Engineer: This site mixes oily and aromatic side chains with strand backbone that can form hydrogen bonds, and with charged loops. A binder has to make up for the water it strips from those polar groups. The target is a GCN5-related N-acetyltransferase from Klebsiella, and the binder is a 65-residue minibinder.

Target sequence: MRIRPGRASDYPRLRQLFLDARLASWTWLNGDQWRLEDFDAVVQDEQLWVAECGDVLAGFASVWVIDNFLHNLFVDPQWQGKGVGSLLLEQVQRSFKRSGTLKCLSRNENALRFYQHHGWKLEAQGASPDGDYWLMRYTQP

Starting binder: MEGIKRRPITSPEVRRWIDFFVKQNGLQPAEDAFEDEDGRLYILANGKWYIFRPREFKTHGLNPV

This is the structural model for those sequences.
């Protein structure tokens, strides 16, 4: 499993991954309006990391670099529980000069535990169209 | 808003956030909205412009791993 910068040729596979992962994992949301094209708009102007194993893309992360904000971290359902998310997250953490932030839905207890395990700390709460979230921060040692 | 190069809103996530913002603040539906080249979101509601940084309106791109 290799983490590398994403590129335009990855987009067909990442569009499908983004759609499939949301449908499988965000079951409390109405996904009827989700489209493959959502990926392009969501990651526009963001730094993209992909997890690659042979011809398969197992996951991606996207970062709004200006604010060191981890916007997206998605792992293909077939690759979950195999350390792909940890590899992506560790790459993102190395890319921060001092610290970075993310927002994790409060109801997503597994993701909260995952980020806390990797050194992210709860900083503040907020509300969003998709539910309440924790703002979390990672600070370089 | 003069002199700001406007980028149209193409993200469904951003459109949903705009609707959420106006409702949460007791405002009428947005009259206009756009992003600038730095990613700031401008929303015109009830005759007033509201400006947000990407970190303020980008949310929820995380699933279990």
């Amino acid at each position: 499993m290799r983490i590398r910068p994403g590129r335009a040729s990855d987009y067909p596979r990442l569009r499908q991954l983004f759609l499939d992962a949301r449908l499988a994992s965000w079951t409390w949301l109405n996904g009827d309006q989700w489209r493959l094209e959502d990926f392009d708009a969501v990651v526009q102007d963001e730094q993209l990391w992909v997890a690659e194993c042979g011809d398969v893309l197992a996951g991606f992360a996207s970062v709004w670099v200006i604010d060191n904000f981890l916007h997206n971290l998605f792992v293909d359902p077939q690759w979950q529980g195999k350390g792909v998310g940890s590899l992506l997250l560790e790459q993102v953490q190395r890319s921060f000069k001092r610290s970075g932030t993310l927002k994790c839905l409060s109801r997503n207890e597994n993701a909260l535990r995952f980020y806390q395990h990797h050194g992210w700390k709860l900083e503040a709460q907020g509300a969003s169209p998709d539910g309440d979230y924790w703002l979390m921060r990672y600070t370089q040692p | 808003m003069e002199g700001i190069k406007r980028r149209p809103i193409t993200s469904p996530e951003v459109r949903r956030w705009i609707d959420f913002f106006v409702k949460q603040n007791g405002l009428q539906p947005a009259e206009d909205a756009f992003e600038d080249e730095d990613g700031r979101l401008y929303i015109l509601a009830n005759g007033k412009w509201y400006i947000f940084r990407p970190r303020e309106f980008k949310t929820h791109g995380l699933n279990p791993v």

How do the two meet?

Analyst: The binder's first helix lies against the target's A127 to D130 segment, while its C-terminal loop runs along the target strands carrying H71 and K103. All structures and outcomes here are computed predictions about the interface, with no experiment behind them. Each round makes replacements in the binder and compares the result with the parent, the best design so far.

Engineer: What happens with F20->W and G61->S?

Analyst: In the parent, F20 rests on target A127, S128 and P129, and G61 pairs backbones with target H71 and L73. The replacements are predicted to be tolerated, with no gain. W20 keeps the same partners, while S61 retains only the L73 bond. The patch under position 20 seems to accept a larger ring.

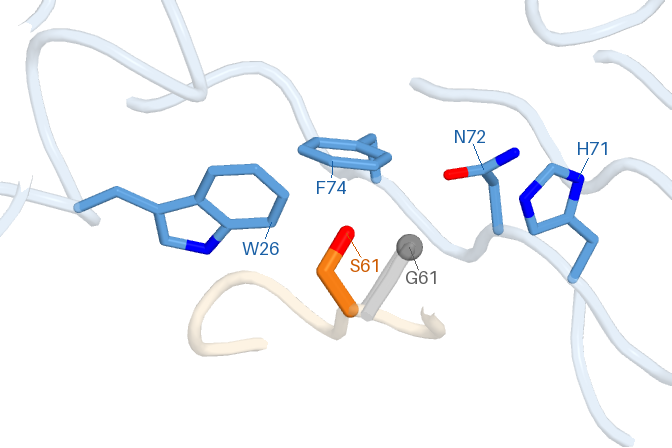
G61->S near target W26, H71, N72 and F74, with the old side chain gray, the new one orange and target residues blue. The close-ups each come from a single predicted structure, whose polar contacts are dashed; the text goes by what most predictions agree on, which may be fewer bonds.

Engineer: And G61->S with L62->V?

Analyst: Binder L62 sits against target N72, L73, L102 and Y115. Predicted binding is about the same. V62 loses L102 but bonds to target N108 through its backbone, and S61 switches to the target's K103 backbone, C104 and L105. These exchanges may cancel out.

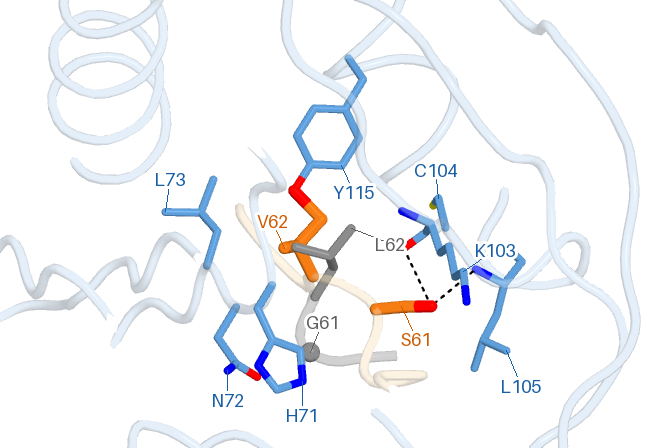
L62->V and G61->S near target H71, L73, K103 and Y115.

Engineer: What about R16->S with L62->F?

Analyst: R16, on the first helix, forms a salt bridge with target D130, and L62 has the contacts just described. There is no predicted change to speak of. The bridge disappears, while F62 lies against target L73, A111, F114 and Y115. Aromatic packing might offset the lost charge pair, or neither may matter much.

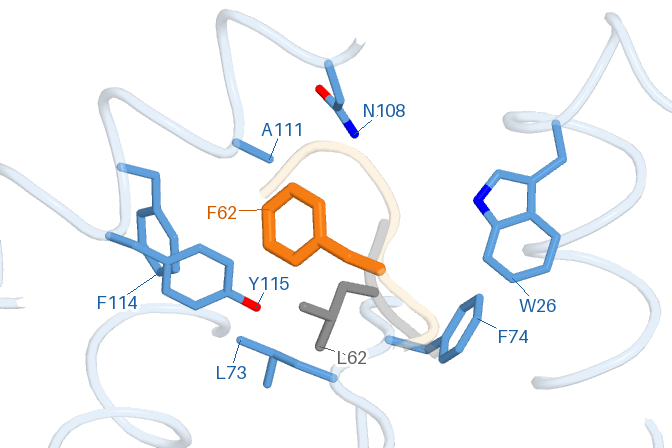
L62->F among target W26, L73, A111, F114 and Y115.

Engineer: How do F20->L and P64->F fare?

Analyst: F20 covers the target's P129 patch, and the backbone of P64, in the binder's tail, bonds to target Q80. This variant is predicted to bind far worse. It has no reliable placement on the target, so its contacts cannot be read. Losing the helix's aromatic ring or the proline's stiffness could be responsible.

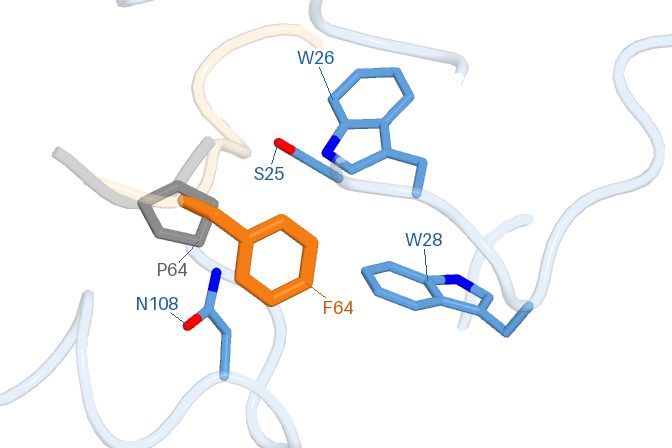
P64->F with target S25, W26, W28 and N108.

Engineer: What comes of R55->K with E56->W?

Analyst: Both loop residues hydrogen-bond to target K103 through their backbones. The predicted loss is large, again with no dependable bound structure. Tryptophan is the more drastic substitution and may distort the loop, but the round does not separate the two.

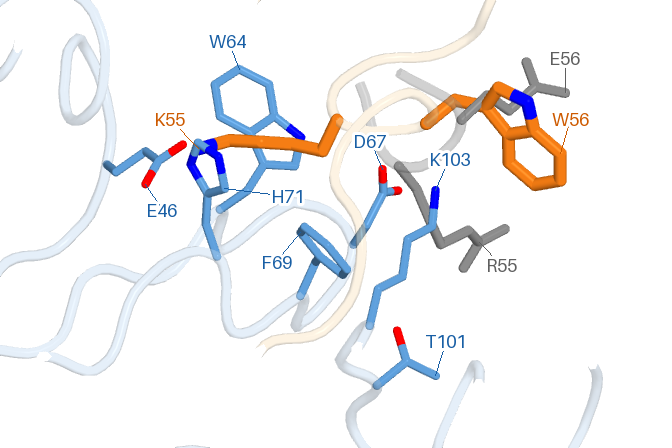
R55->K and E56->W laid onto the parent's pose, near target D67, F69 and K103.

Engineer: Suppose T10->K accompanies G61->S?

Analyst: T10, just before the helix, only grazes target A41 and Q44, while G61 pairs with the target strand. The predicted effect is neutral. K10 stays peripheral. S61 bonds to the backbones of target L70, H71 and K103, but binder L62 and N63 lose some packing, which may cancel any benefit.

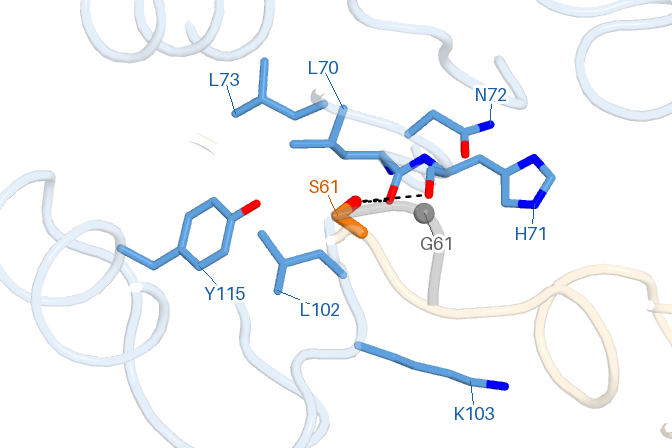
G61->S beside target L70, H71, N72 and K103.

Engineer: And G61->S alone?

Analyst: This isolates the glycine bonded to target H71 and L73. Predicted binding stays level, so the starting design is still the parent. S61 makes only glancing contacts here. Its partners vary from round to round, suggesting that serine fits without settling into one arrangement.

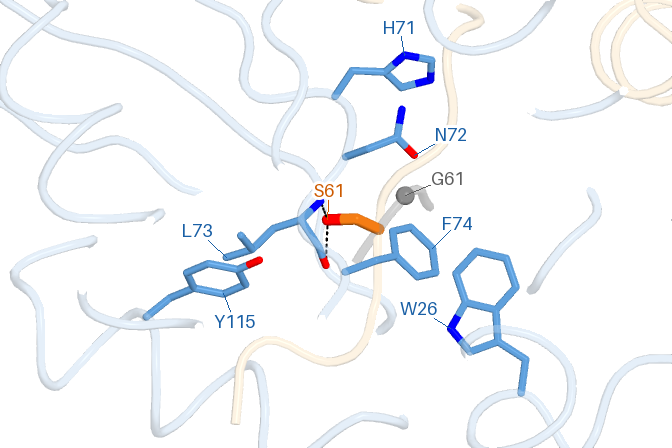
G61->S with target W26, H71, L73 and Y115.

Engineer: What does V65->I do?

Analyst: The binder's terminal valine touches target V75 and F114 and pairs backbones with target G81. Isoleucine is predicted to be tolerated but no better. It only brushes those residues, so the extra carbon apparently finds nothing to fill.

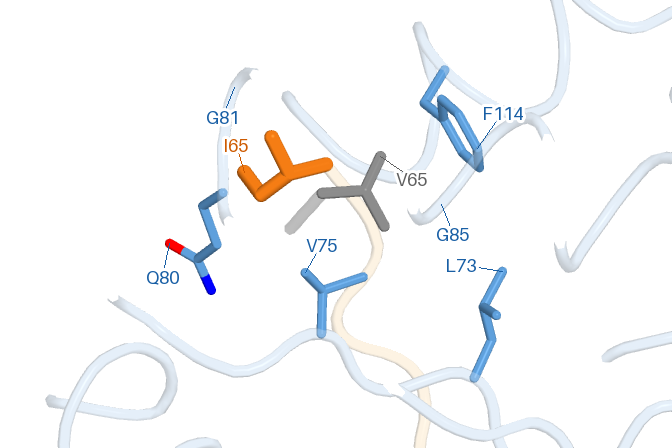
V65->I near target V75, Q80, G81 and F114.

Engineer: How about W17->I with D38->W?

Analyst: W17, on the helix, leans on target P129, and binder D38 skims target W64 and I66. The pair is predicted to be damaging. I17 still meets P129 and W38 remains marginal, so the contacts do not explain the loss.

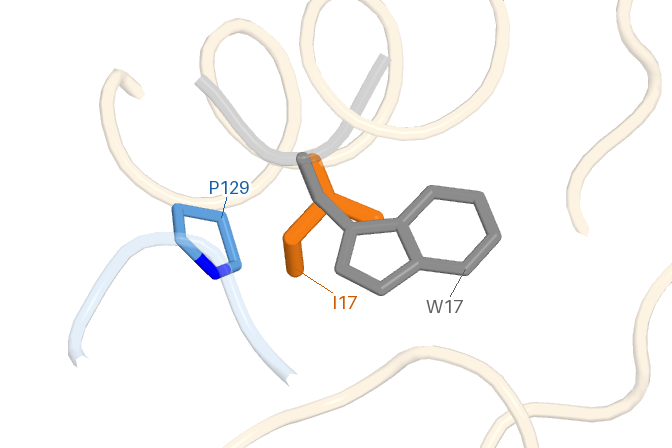
W17->I beside target P129.

Engineer: What follows from P12->L and L62->Q?

Analyst: P12, early in the helix, hardly reaches target D38, and L62 lies against target N72, L73, L102 and Y115. The result is a predicted gain, and both replacements enter the parent. L12 meets target Q33. Q62 hydrogen-bonds to target Y115 and the backbones of L70 and H71, and its own backbone bonds to target W26 and N108. An amide can satisfy polar groups that leucine merely covers, though this round alone cannot assign the credit.

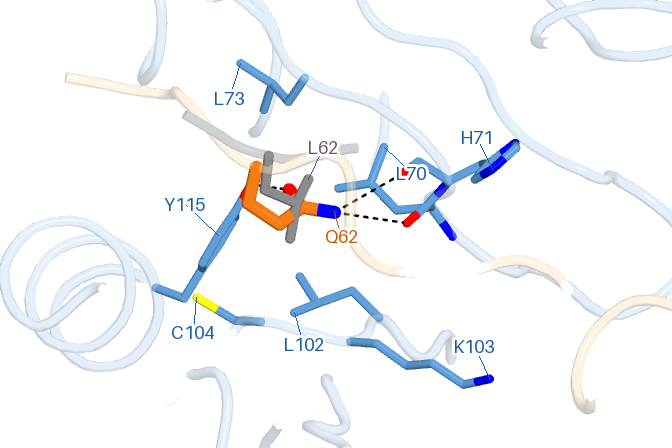
L62->Q among target L70, H71, C104 and Y115.

Engineer: On that parent, what about G61->Q with P64->I?

Analyst: G61 still pairs with target H71 and L73, and P64 now nestles against target L73, A111, F114 and Y115. Predicted binding hardly moves, and the parent stays. Q61 keeps the pairing and adds target W26, N72 and F74, whereas I64 retains only L73 and F114. Binder H60 also changes partners, so gains and losses may balance.

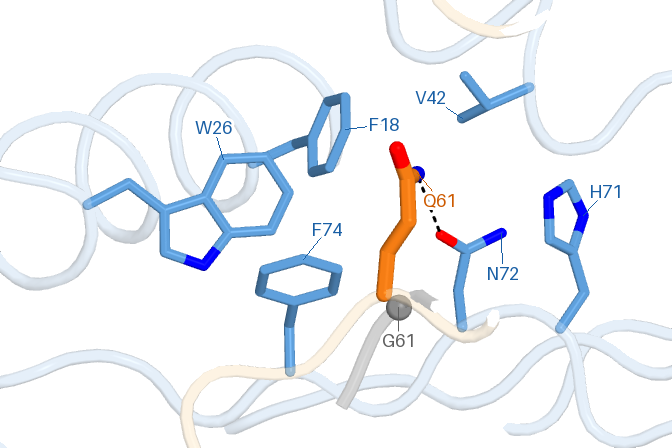
G61->Q near target W26, H71, N72 and F74.

Engineer: And R55->T?

Analyst: R55 rests on target D67 and has its backbone bond to target K103. Threonine is predicted to be advantageous and is carried forward. It preserves both contacts and adds target F69. A short, branched side chain probably fits that ring better. It also removes a positive charge that approaches target R137 in some earlier variants.

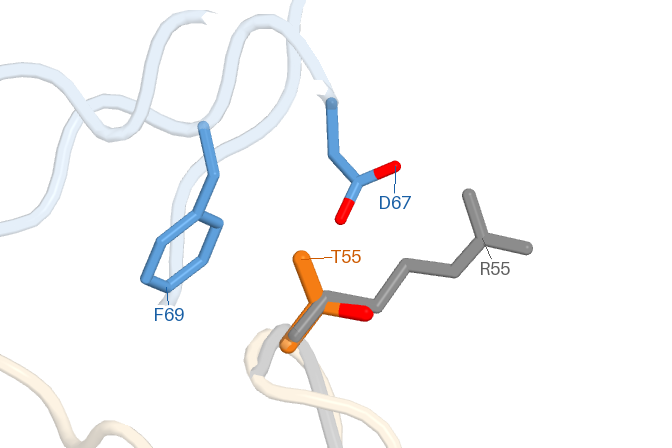
R55->T beside target D67 and F69.

Engineer: What does Q62->L show?

Analyst: Q62 has its hydrogen bonds to target L70, H71 and Y115. With leucine restored, the design is predicted to bind worse, so glutamine stays. L62 resumes its old packing without those bonds, and binder V65 loses target N110. Because L12 remains in place, this isolates a contribution from glutamine, most likely through its polar tip.

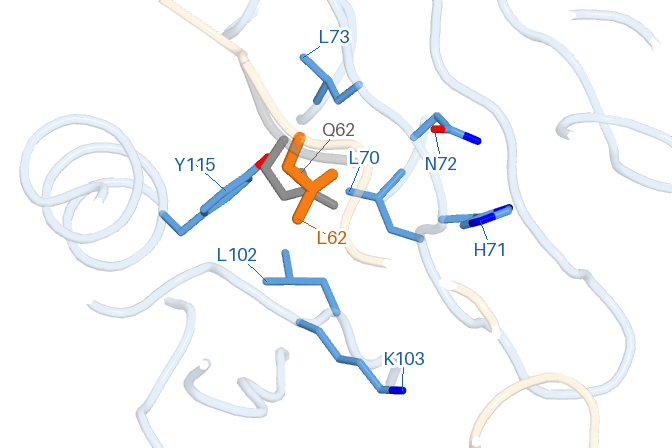
Q62->L among target L70, H71, L73, L102 and Y115.

Engineer: How do F57->Q and H60->Y turn out?

Analyst: In the binder's loop, F57 lightly touches target K103, while H60 contacts target W26 and L105 and hydrogen-bonds to target D130. A large predicted loss follows. Q57 has no stable partner, and Y60 keeps the histidine's contacts and adds K103. Binder Q62 trades its bond to target L70 for one to K103. Tyrosine may crowd the loop, or F57 may support its shape, but the contacts leave this unresolved.

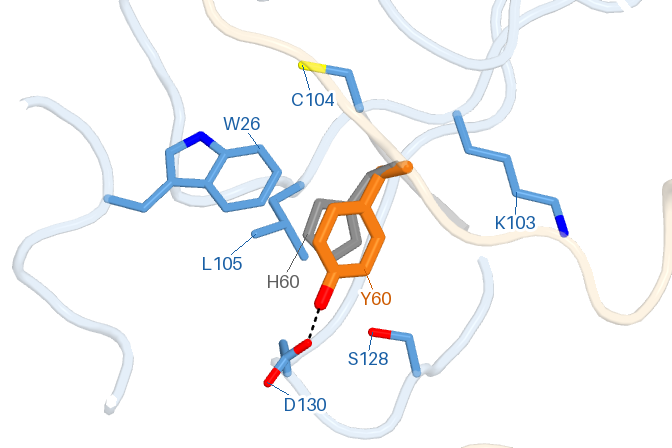
H60->Y near target W26, K103, L105 and D130.

Engineer: How do G39->S and H60->G turn out?

Analyst: G39, on the binder's second strand, scarcely meets target W64, and H60 lies against target W26, L105 and D130. This variant is predicted to bind better and becomes the parent. S39 settles against W64, while G60 makes little contact. Binder T59 gains target K103, and binder R16 gains a bond to the target's P129 backbone. Binder Q62 now bonds to the target's K103 backbone, giving up its bonds to L70, H71 and Y115. Glycine may let its neighbors seat more comfortably, although serine could also account for the gain.

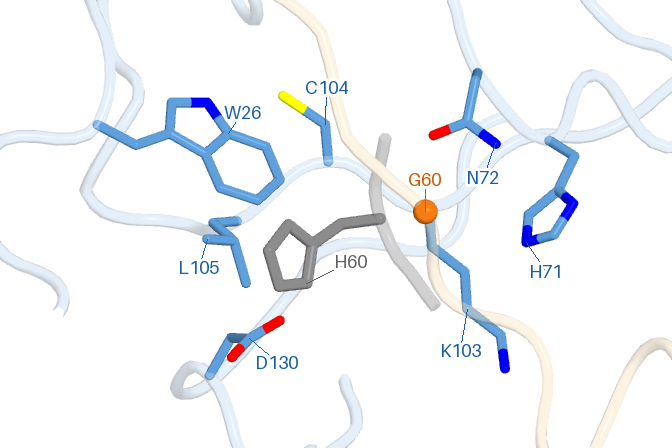
H60->G near target W26, H71, N72, L105 and D130.

Engineer: What about R16->K with F20->Y?

Analyst: R16 engages target P129 and D130, and F20 covers target A127 through P129. The pair is predicted to be tolerated, without displacing the parent. K16 keeps the salt bridge but loses the bond to P129, and Y20 covers the same patch. Preserving the charge and the ring seems sufficient.

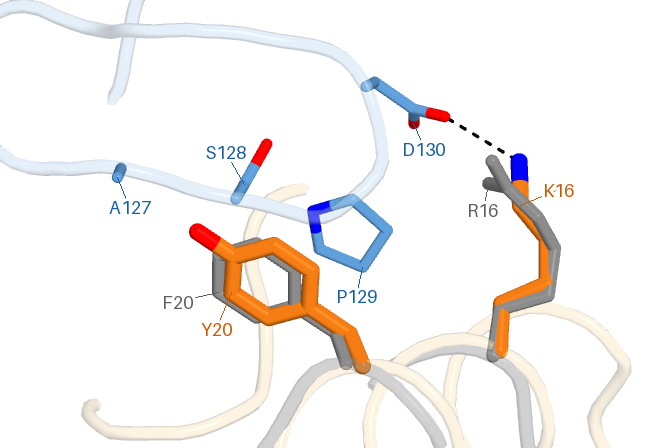
F20->Y and R16->K against target A127, S128, P129 and D130.

Engineer: And R7->H with T59->K?

Analyst: R7, in the binder's early loop, forms a salt bridge with target D45, and T59 touches target K103 and S128. Together the replacements are predicted to be severely damaging. H7 has no lasting contact. K59 turns to target W26 and H71 and forms a bridge with target D130, while binder R16 loses its bond to target P129. The missing D45 bridge or competition around D130 could each be the cause.

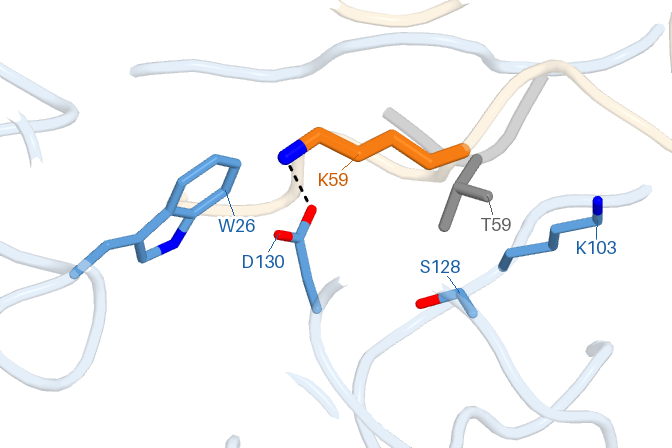
T59->K near target W26, K103, S128 and D130.

Engineer: What does V65->S do?

Analyst: V65 now lies against target N110 and F114, with a backbone bond to target Q80. Predicted binding is essentially unchanged, and valine stays. S65 gives up those contacts and pairs backbones with target G81. With isoleucine also tolerated earlier, this terminal side chain appears to matter little.

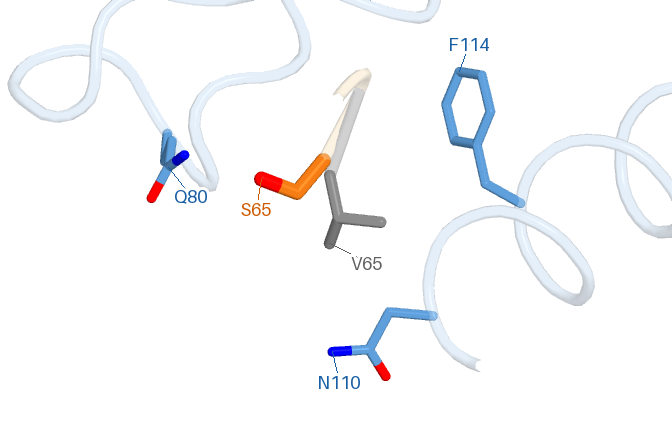
V65->S near target Q80, N110 and F114.

Engineer: Which design comes out best overall?

Analyst: The one carrying P12->L, G39->S, R55->T, H60->G and L62->Q. It is predicted to bind far better than the start, with a confidently modelled interface.

Final binder: MEGIKRRPITSLEVRRWIDFFVKQNGLQPAEDAFEDEDSRLYILANGKWYIFRPTEFKTGGQNPV

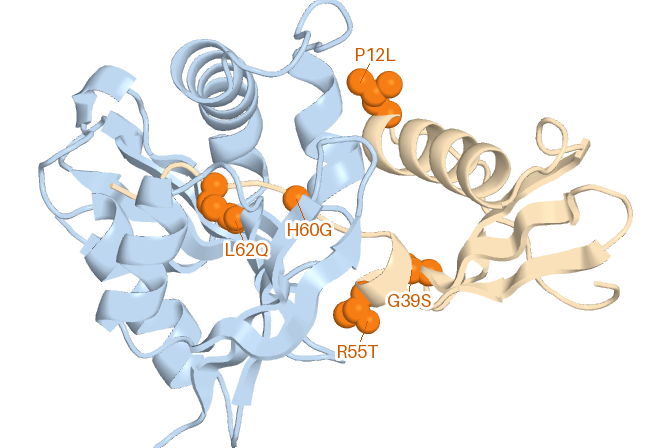
The whole final complex, with the target pale blue, the binder pale orange and the side chains that differ from the start as orange spheres.

Engineer: So what does this target want from a binder?

Analyst: The predictions favor a loop that hydrogen-bonds along the target's backbone, with binder G61 and N63 pairing to target H71 and L73. The clearest side-chain preferences are glutamine over leucine at binder position 62, and threonine over arginine at 55, beside target F69. Binder K58, never varied, bridges to target E46 and lies across target W64, F69 and H71, while binder P64 covers target A111 and F114. Glycine at 60 and serine at 39 are favored as a pair, and leucine at 12 has no separate test.

Elsewhere, the favored design holds aromatic rings at binder 17 and 20 against target P129, with positive charges at 7 and 16 facing target D45 and D130. Positions 16, 61 and 65 allow some variety.

The predictions disfavor the combinations that trade a helix ring for an aliphatic chain, put larger aromatics at binder 56, 60 or 64, or remove R7 while adding lysine at 59. Each of those warnings comes from paired replacements, so none can be pinned on a single residue.